The starting design is a 92-residue minibinder, modelled with its first strand lying alongside a strand of its target, an (S)-ureidoglycine aminohydrolase cupin domain-containing protein from Clonostachys. The structures here are computed, and every gain or loss in binding is a prediction, not a measurement.

Target: MPIEYKQGGFANQSAELPQVAPNVRAFMKDSLSSRSKVPLTAGYFRLEKDKKQSIVYEFDEVKCFIEGECTISDEVGTKVTVHAGDIVLFNNGTTATFQCESDSSALAFYCVQRSRM

Starting design: SFQEELERLLQEAPSESLDEIEEVLEELSEEGGYDMVSQRFINDDDDDDDGPPRSYLKIRISAEGDDDPDASASLPEEFIEAALARVAEIVQ

Folding the sequences together gives this model.
């Protein structure tokens, strides 16, 4: 089909998103993926208040933050605090650390250049 | 299913074994002509634990171009058995 549609993308997150690993309060799920040789995969990522999570990027990814506030740092000392509406590019090879403080969680849409997991 | 059992083994694996597991599965997937994608997470969120950060690895293996959530439906049983046996050996 030329267009593929996912109704209520982040509204489906009223059910719990899967944890990224045991005993962590970071959650994500791939929602849509193109079928090309170099696919785009879209999904949602959530991090709870007062939690930290690092992700090792082996593909290019863009996140657009929808809700909340998060501090993101990389392995070379870059550090930014992002809010709703902000966009971050994670280049292939980046290890990014996401940190939420006690007063906010964070929710983001992402699009990543890899097959759906 | 294959993906469920693989995920269980990867969650049990010591962080220092994850590179070996990834290499073995990459070799098997390449030999079989399958797509493999992996994603690595590092958890260092508990300051009460002075141990090293824990790494977690997620892996999906599937036939080329297959985005079916149940990837095991497209993989030969012989590949599944070999892959799980190799991973289980490393986790032991």
């Amino acid at each position: 089909m030329p267009i593929e549609y996912k109704q209520g993308g982040f509204a489906n997150q009223s059910a719990e998103l899967p944890q990224v690993a045991p005993n962590v309060r970071a959650f994500m799920k791939d929602s849509l993926s193109s079928r090309s040789k170099v696919p785009l995969t879209a999904g949602y990522f959530r991090l709870e208040k007062d939690k930290k999570q690092s992700i090792v990027y082996e593909f290019d990814e863009v996140k657009c933050f929808i809700e909340g506030e998060c501090t993101i740092s990389d392995e070379v000392g870059t550090k930014v605090t992002v809010h709703a509406g902000d966009i971050v590019l994670f280049n292939n090879g980046t290890t990014a650390t996401f940190q939420c403080e006690s007063d906010s969680s964070a929710l983001a849409f992402y699009c990543v250049q890899r097959s759906r997991m | 299913s294959f993906q469920e059992e693989l995920e269980r083994l990867l969650q049990e694996a010591p962080s220092e074994s994850l590179d070996e597991i990834e290499e073995v599965l990459e070799e098997l997937s390449e030999e079989g002509g399958y797509d493999m994608v992996s994603q690595r997470f590092i958890n260092d969120d508990d300051d009460d634990d002075d141990g090293p950060p824990r790494s977690y690895l997620k892996i999906r293996i599937s036939a080329e171009g297959d985005d079916d959530p149940d990837a095991s439906a497209s993989l030969p049983e012989e590949f599944i058995e070999a892959a799980l046996a190799r991973v289980a050996e490393i986790v032991q």

Binder Arg40 and Ile42 form backbone hydrogen bonds with target Val56 and Ser54. Nearby, binder Phe41 rests against target Val20, Met28 and Ile55, and binder Val37 against target Phe59, Arg114 and Met117. The binder's second strand reaches the target loop around Pro22. Every edit below is to the binder and is made on the incumbent, the best design so far.

What do Leu18Pro, Val37Ala and Glu64Pro do to the starting design?

Prediction: Computed binding goes down. On the first strand, Ala37 keeps target Met117 and picks up Ser115, but no longer reaches Phe59 or Arg114. The loop proline at 64 gives up a salt bridge to target Lys37. Position 18 makes no steady target contact, though proline could strain its helix. Any of these might contribute.

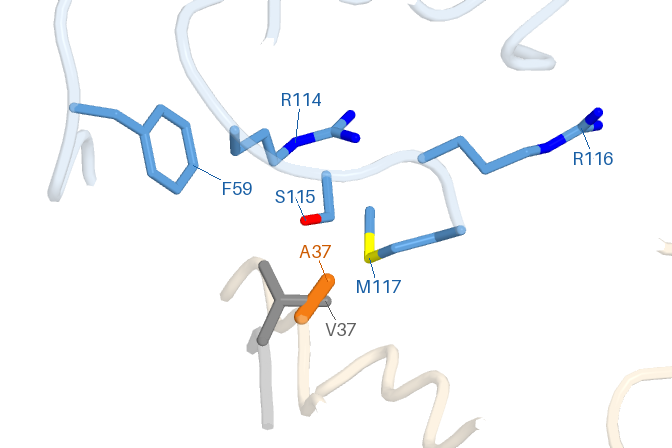
Val37Ala near target Phe59, Arg114 and Met117, with the old side chain gray, the new one orange and target residues blue. Dashes in these pictures mark polar contacts in a single prediction; the text goes by what most predictions agree on, which may be fewer bonds.

How does Arg40Leu fare together with Tyr56Arg?

Prediction: By the model, this variant is far less likely to bind. Arg40 was paired with target Val56, and the second strand's Tyr56 lay against target Ala21 and Pro22. The variant cannot be placed reliably, so its contacts are unknown.

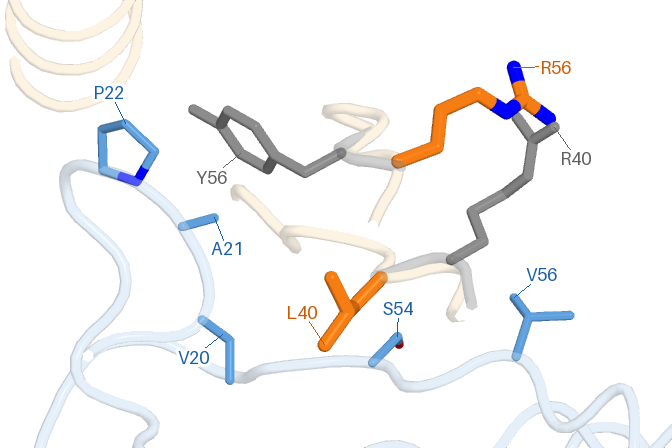
Arg40Leu and Tyr56Arg with target Ala21, Pro22 and Val56.

What about Glu22Ala, Val37Ala and Lys58Glu?

Prediction: Predicted affinity is much lower. Again the model finds no dependable placement. The edits remove a helix charge near the similarly charged target Glu58, shrink the valine, and reverse the charge of a lysine that touched target Val20 and the Gln19 backbone. Their effects cannot be separated.

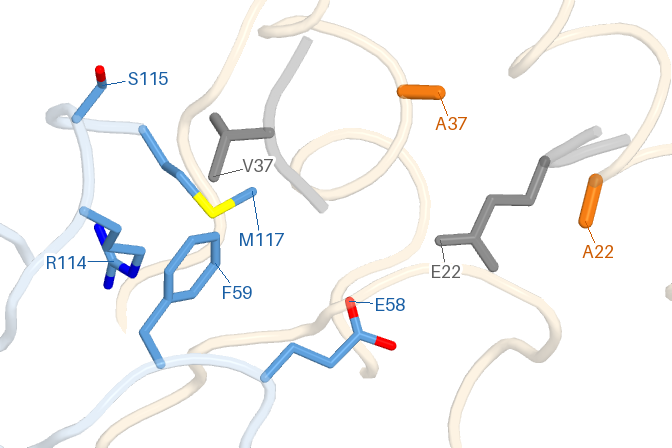
Val37Ala and Glu22Ala near target Glu58, Phe59 and Met117, with the variant laid onto the earlier design's pose.

What happens in the loop with Asp67Thr and Asp68Ser?

Prediction: Computed binding goes up, and this variant becomes the incumbent. Asp67 had a salt bridge to target Arg35, which Thr67 only grazes, and position 68 has no steady partner before or after. These local contacts don't explain the gain. Farther away, binder Phe41 adds packing against target Val24 and Gln53, which may help.

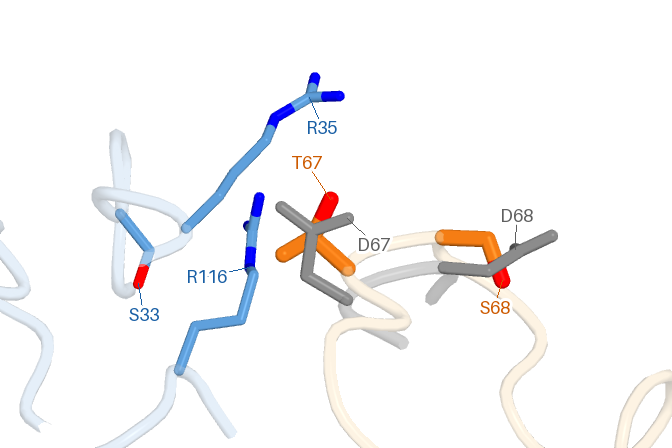
Asp67Thr and Asp68Ser beside target Ser33, Arg35 and Arg116.

Where do Asp35Lys and Glu64Gln take the design?

Prediction: The model rates it less likely to bind. Lys35, on the first strand, keeps the aspartate's hydrogen bond to target Ser115, and position 64 now lacks a steady contact with either side chain. Binder Phe41 loses its added packing. A positive charge may also sit poorly near target Arg114 and Arg116.

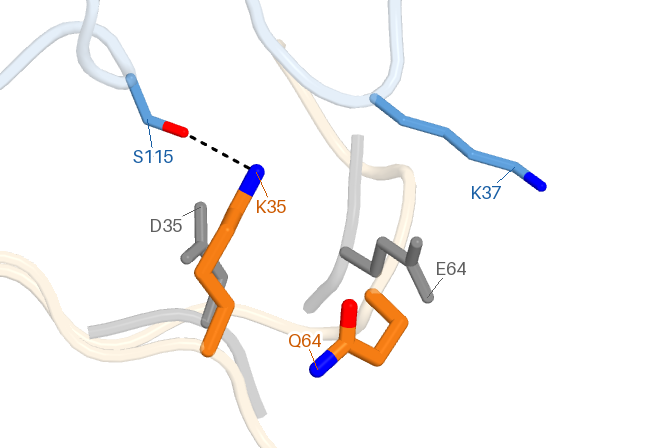
Asp35Lys and Glu64Gln with target Lys37 and Ser115.

And Ser38Ile with Tyr56Leu?

Prediction: Predicted affinity is lower. Position 38, on the first strand, only brushes the target either way. In the incumbent, Tyr56 covers target Val20, Ala21 and Val24, whereas leucine reaches just Val24. A broad ring plausibly fits this loop better.

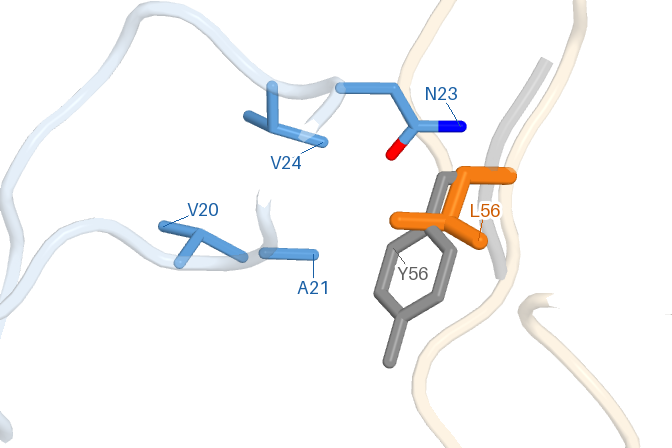
Tyr56Leu against target Val20, Ala21, Asn23 and Val24.

Do Glu22His and Arg54Lys make a difference?

Prediction: Computed binding holds about level, so the incumbent stays. Histidine removes the like-charge pairing with target Glu58 but forms no steady contact of its own. Lys54, on the second strand, drops the arginine's faint touch on target Asn23. Relieving the repulsion seems to achieve little here.

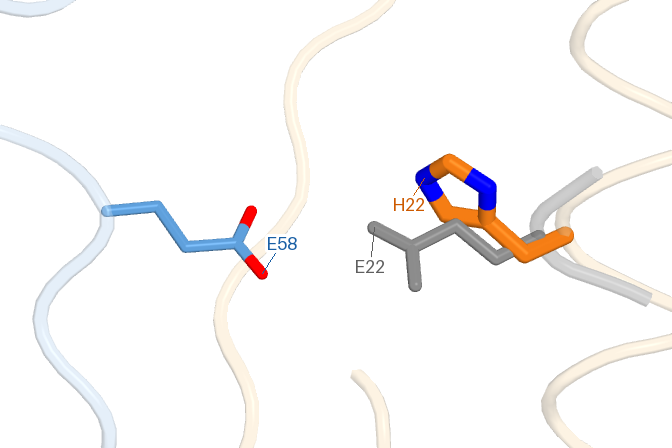
Glu22His near target Glu58.

What comes of Glu22Lys, Asp49Pro and Pro69Glu?

Prediction: The variant is more likely to bind, by the model, and takes over as incumbent. Lys22 turns the repulsion with target Glu58 into a salt bridge. Glu69 forms another with target Lys29, where the loop proline had no partner. Position 49 remains without steady contact. Matching charges is a reasonable explanation, though neither bridge is tested alone.

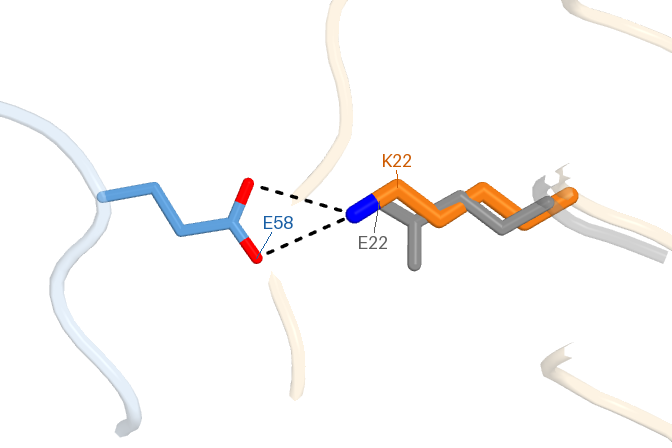
Glu22Lys near target Glu58.

How do Asn43Ala and Asp44Asn play out at the end of the first strand?

Prediction: Predicted affinity is higher, and both edits carry forward. Asn43 hydrogen-bonded to target Gln53 and the Asn23 backbone, while alanine simply sits against target Val24. Position 44 trades a salt bridge with target Lys52 for a backbone hydrogen bond to Lys51. Binder Asp46 now engages target Asn23 and Lys51, suggesting that the edits let the loop settle into a closer fit.

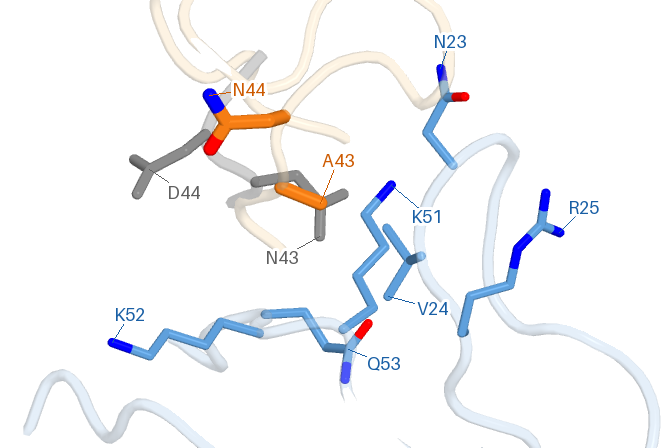
Asn43Ala and Asp44Asn among target Asn23, Val24, Lys51, Lys52 and Gln53.

What if Val37Ala is paired with Ala43Glu?

Prediction: Computed binding goes down sharply. Ala37 again lets go of target Phe59 and Arg114. Glu43 leaves target Val24 for a salt bridge with Lys51, while binder Asn44 and Asp46 lose their backbone hydrogen bonds to the target. The new bridge apparently cannot cover those losses.

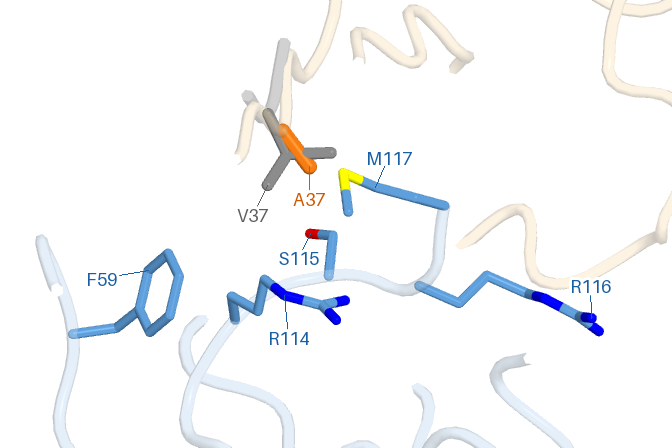
Val37Ala beside target Phe59, Arg114, Ser115 and Met117.

What is the effect of Ile42Glu, Tyr56Glu and Ser68Ala?

Prediction: By the model, binding becomes less likely. Glu42 keeps the isoleucine's contacts with target Ser54 and Val56, and position 68 still only skims target Arg116. The clearest loss is at 56. Tyrosine now spans target Ala21, Pro22 and Val24 and hydrogen-bonds to Asn23 and the Pro22 backbone, but glutamate retains only Ala21.

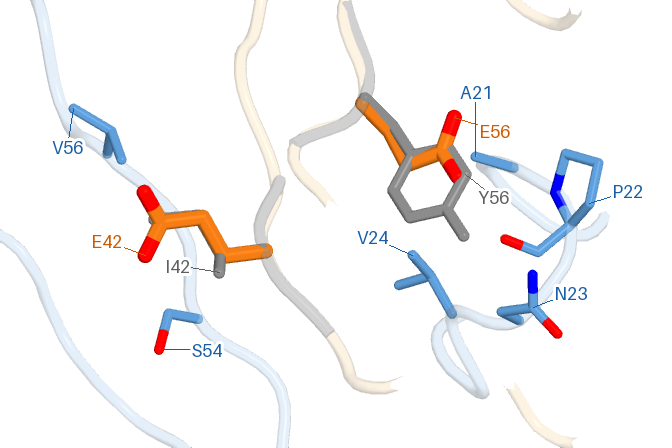
Tyr56Glu and Ile42Glu with target Ala21, Pro22, Val24, Ser54 and Val56.

How about Asp35Glu and Arg40Gln?

Prediction: Predicted affinity is essentially unchanged, and neither edit is kept. Glu35 preserves the negative charge and the hydrogen bond to target Ser115. Gln40 pairs with target Val56 just as arginine did. That pairing runs through the backbone, which may be why the charge at 40 seems dispensable.

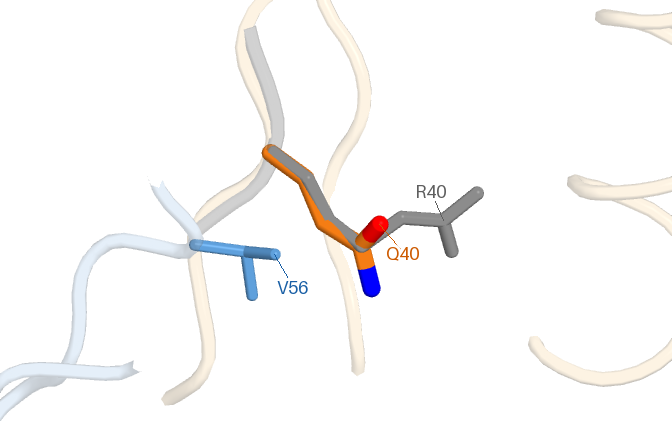
Arg40Gln beside target Val56.

What follows from Ala43Met, Tyr56Phe and Arg60Asn?

Prediction: The model finds this variant much less likely to bind. Met43 extends beyond target Val24 to Ala26 and Gln53, yet binder Asn44 and Asp46 again lose their backbone hydrogen bonds. Phe56 lacks the hydroxyl and no longer bonds to target Pro22 or Asn23. On the second strand, Asn60 keeps a hydrogen bond to the backbone of target Arg116, shedding both the arginine's repulsion and its packing there.

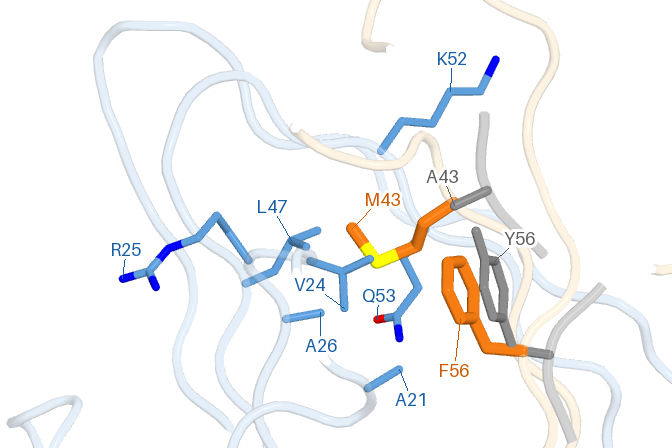
Ala43Met and Tyr56Phe near target Ala21, Val24, Ala26 and Gln53.

What do Lys22Met and Ala43Lys bring?

Prediction: Computed binding goes down. Methionine forfeits the salt bridge to target Glu58. Lys43 lies against target Asn23 instead of Val24, and binder Asn44 and Asp46 lose their links to target Lys51. Acidic, nonpolar and basic replacements for Ala43 have all accompanied a disturbed loop, pointing to size as the likely problem.

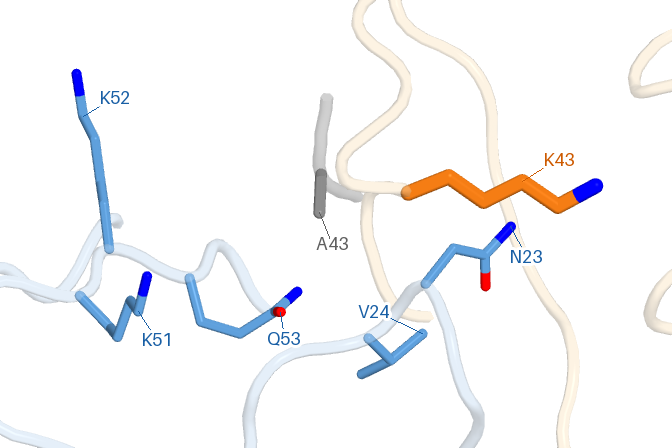
Ala43Lys among target Asn23, Val24, Lys51 and Gln53.

How does the design respond to Lys58Pro and Glu69Asp?

Prediction: It is about as likely to bind as before, by the model, so the incumbent stands. Pro58 only brushes target Val20, where the lysine packed. Asp69 moves its salt bridge from target Lys29 to Arg116, so either acid can apparently find a partner.

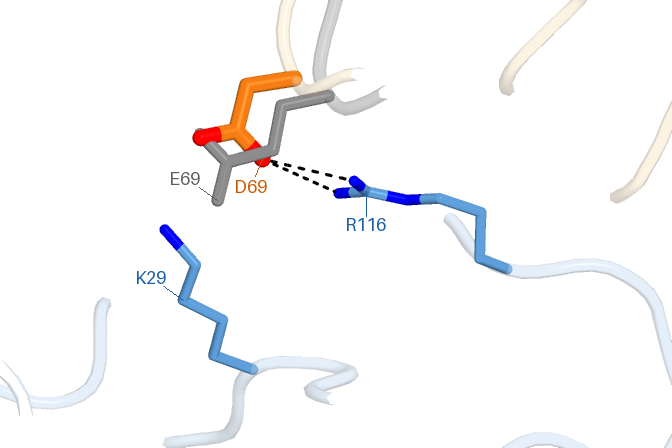
Glu69Asp with target Lys29 and Arg116.

What happens with Ser38Tyr and Phe41Asn?

Prediction: Predicted affinity is far lower. Tyr38 keeps the serine's hydrogen bond to target Glu58, but binder Lys22 loses its bridge to that residue. Phe41 lay against target Val20, Val24, Met28 and Ile55, and the small, polar asparagine hardly reaches this patch. Lost hydrophobic packing is a likely cause, though the tyrosine may contribute.

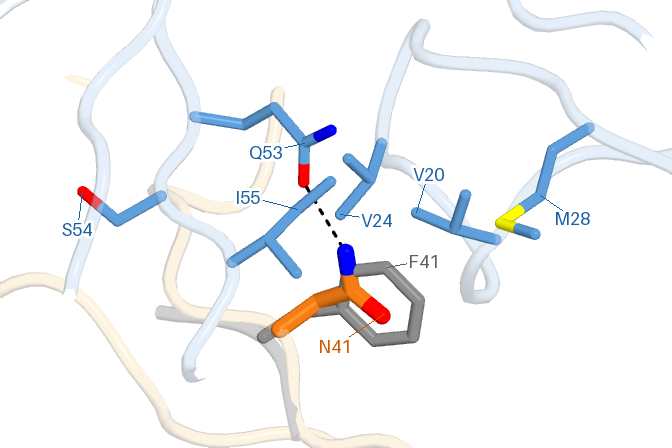
Phe41Asn facing target Val20, Val24, Met28 and Ile55.

The best design overall carries Glu22Lys, Asn43Ala, Asp44Asn, Asp49Pro, Asp67Thr, Asp68Ser and Pro69Glu. Its predicted affinity is far higher than the starting design's, and its interface is modelled with confidence.

Final design: SFQEELERLLQEAPSESLDEIKEVLEELSEEGGYDMVSQRFIANDDDDPDGPPRSYLKIRISAEGDTSEDASASLPEEFIEAALARVAEIVQ

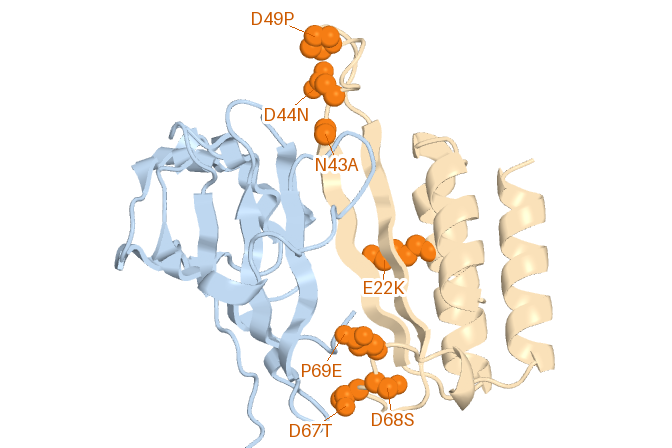
The final complex, with the target pale blue, the binder pale orange and side chains that differ from the start as orange spheres.

For this target, the predictions favor a binder strand paired through positions 40 and 42 with target Ser54 and Val56, flanked by hydrophobic contacts. They favor an aromatic ring at binder 41 for the patch around target Met28, valine at 37 against target Phe59 and Met117, and tyrosine at 56 to both cover and hydrogen-bond the target's Pro22 loop. A small residue at binder 43 appears to let Asn44 and Asp46 reach target Lys51 and Asn23. Around the rim, the model prefers a positive charge at 22 facing target Glu58 and an acid at 69 near target Lys29 or Arg116.

The changes to avoid, by these predictions, are shrinking binder Val37 or Phe41, replacing Tyr56, and adding bulk at 38 or 43. Each was tried only alongside other edits, so the evidence is strongest for positions 37, 43 and 56, where the pattern recurs most.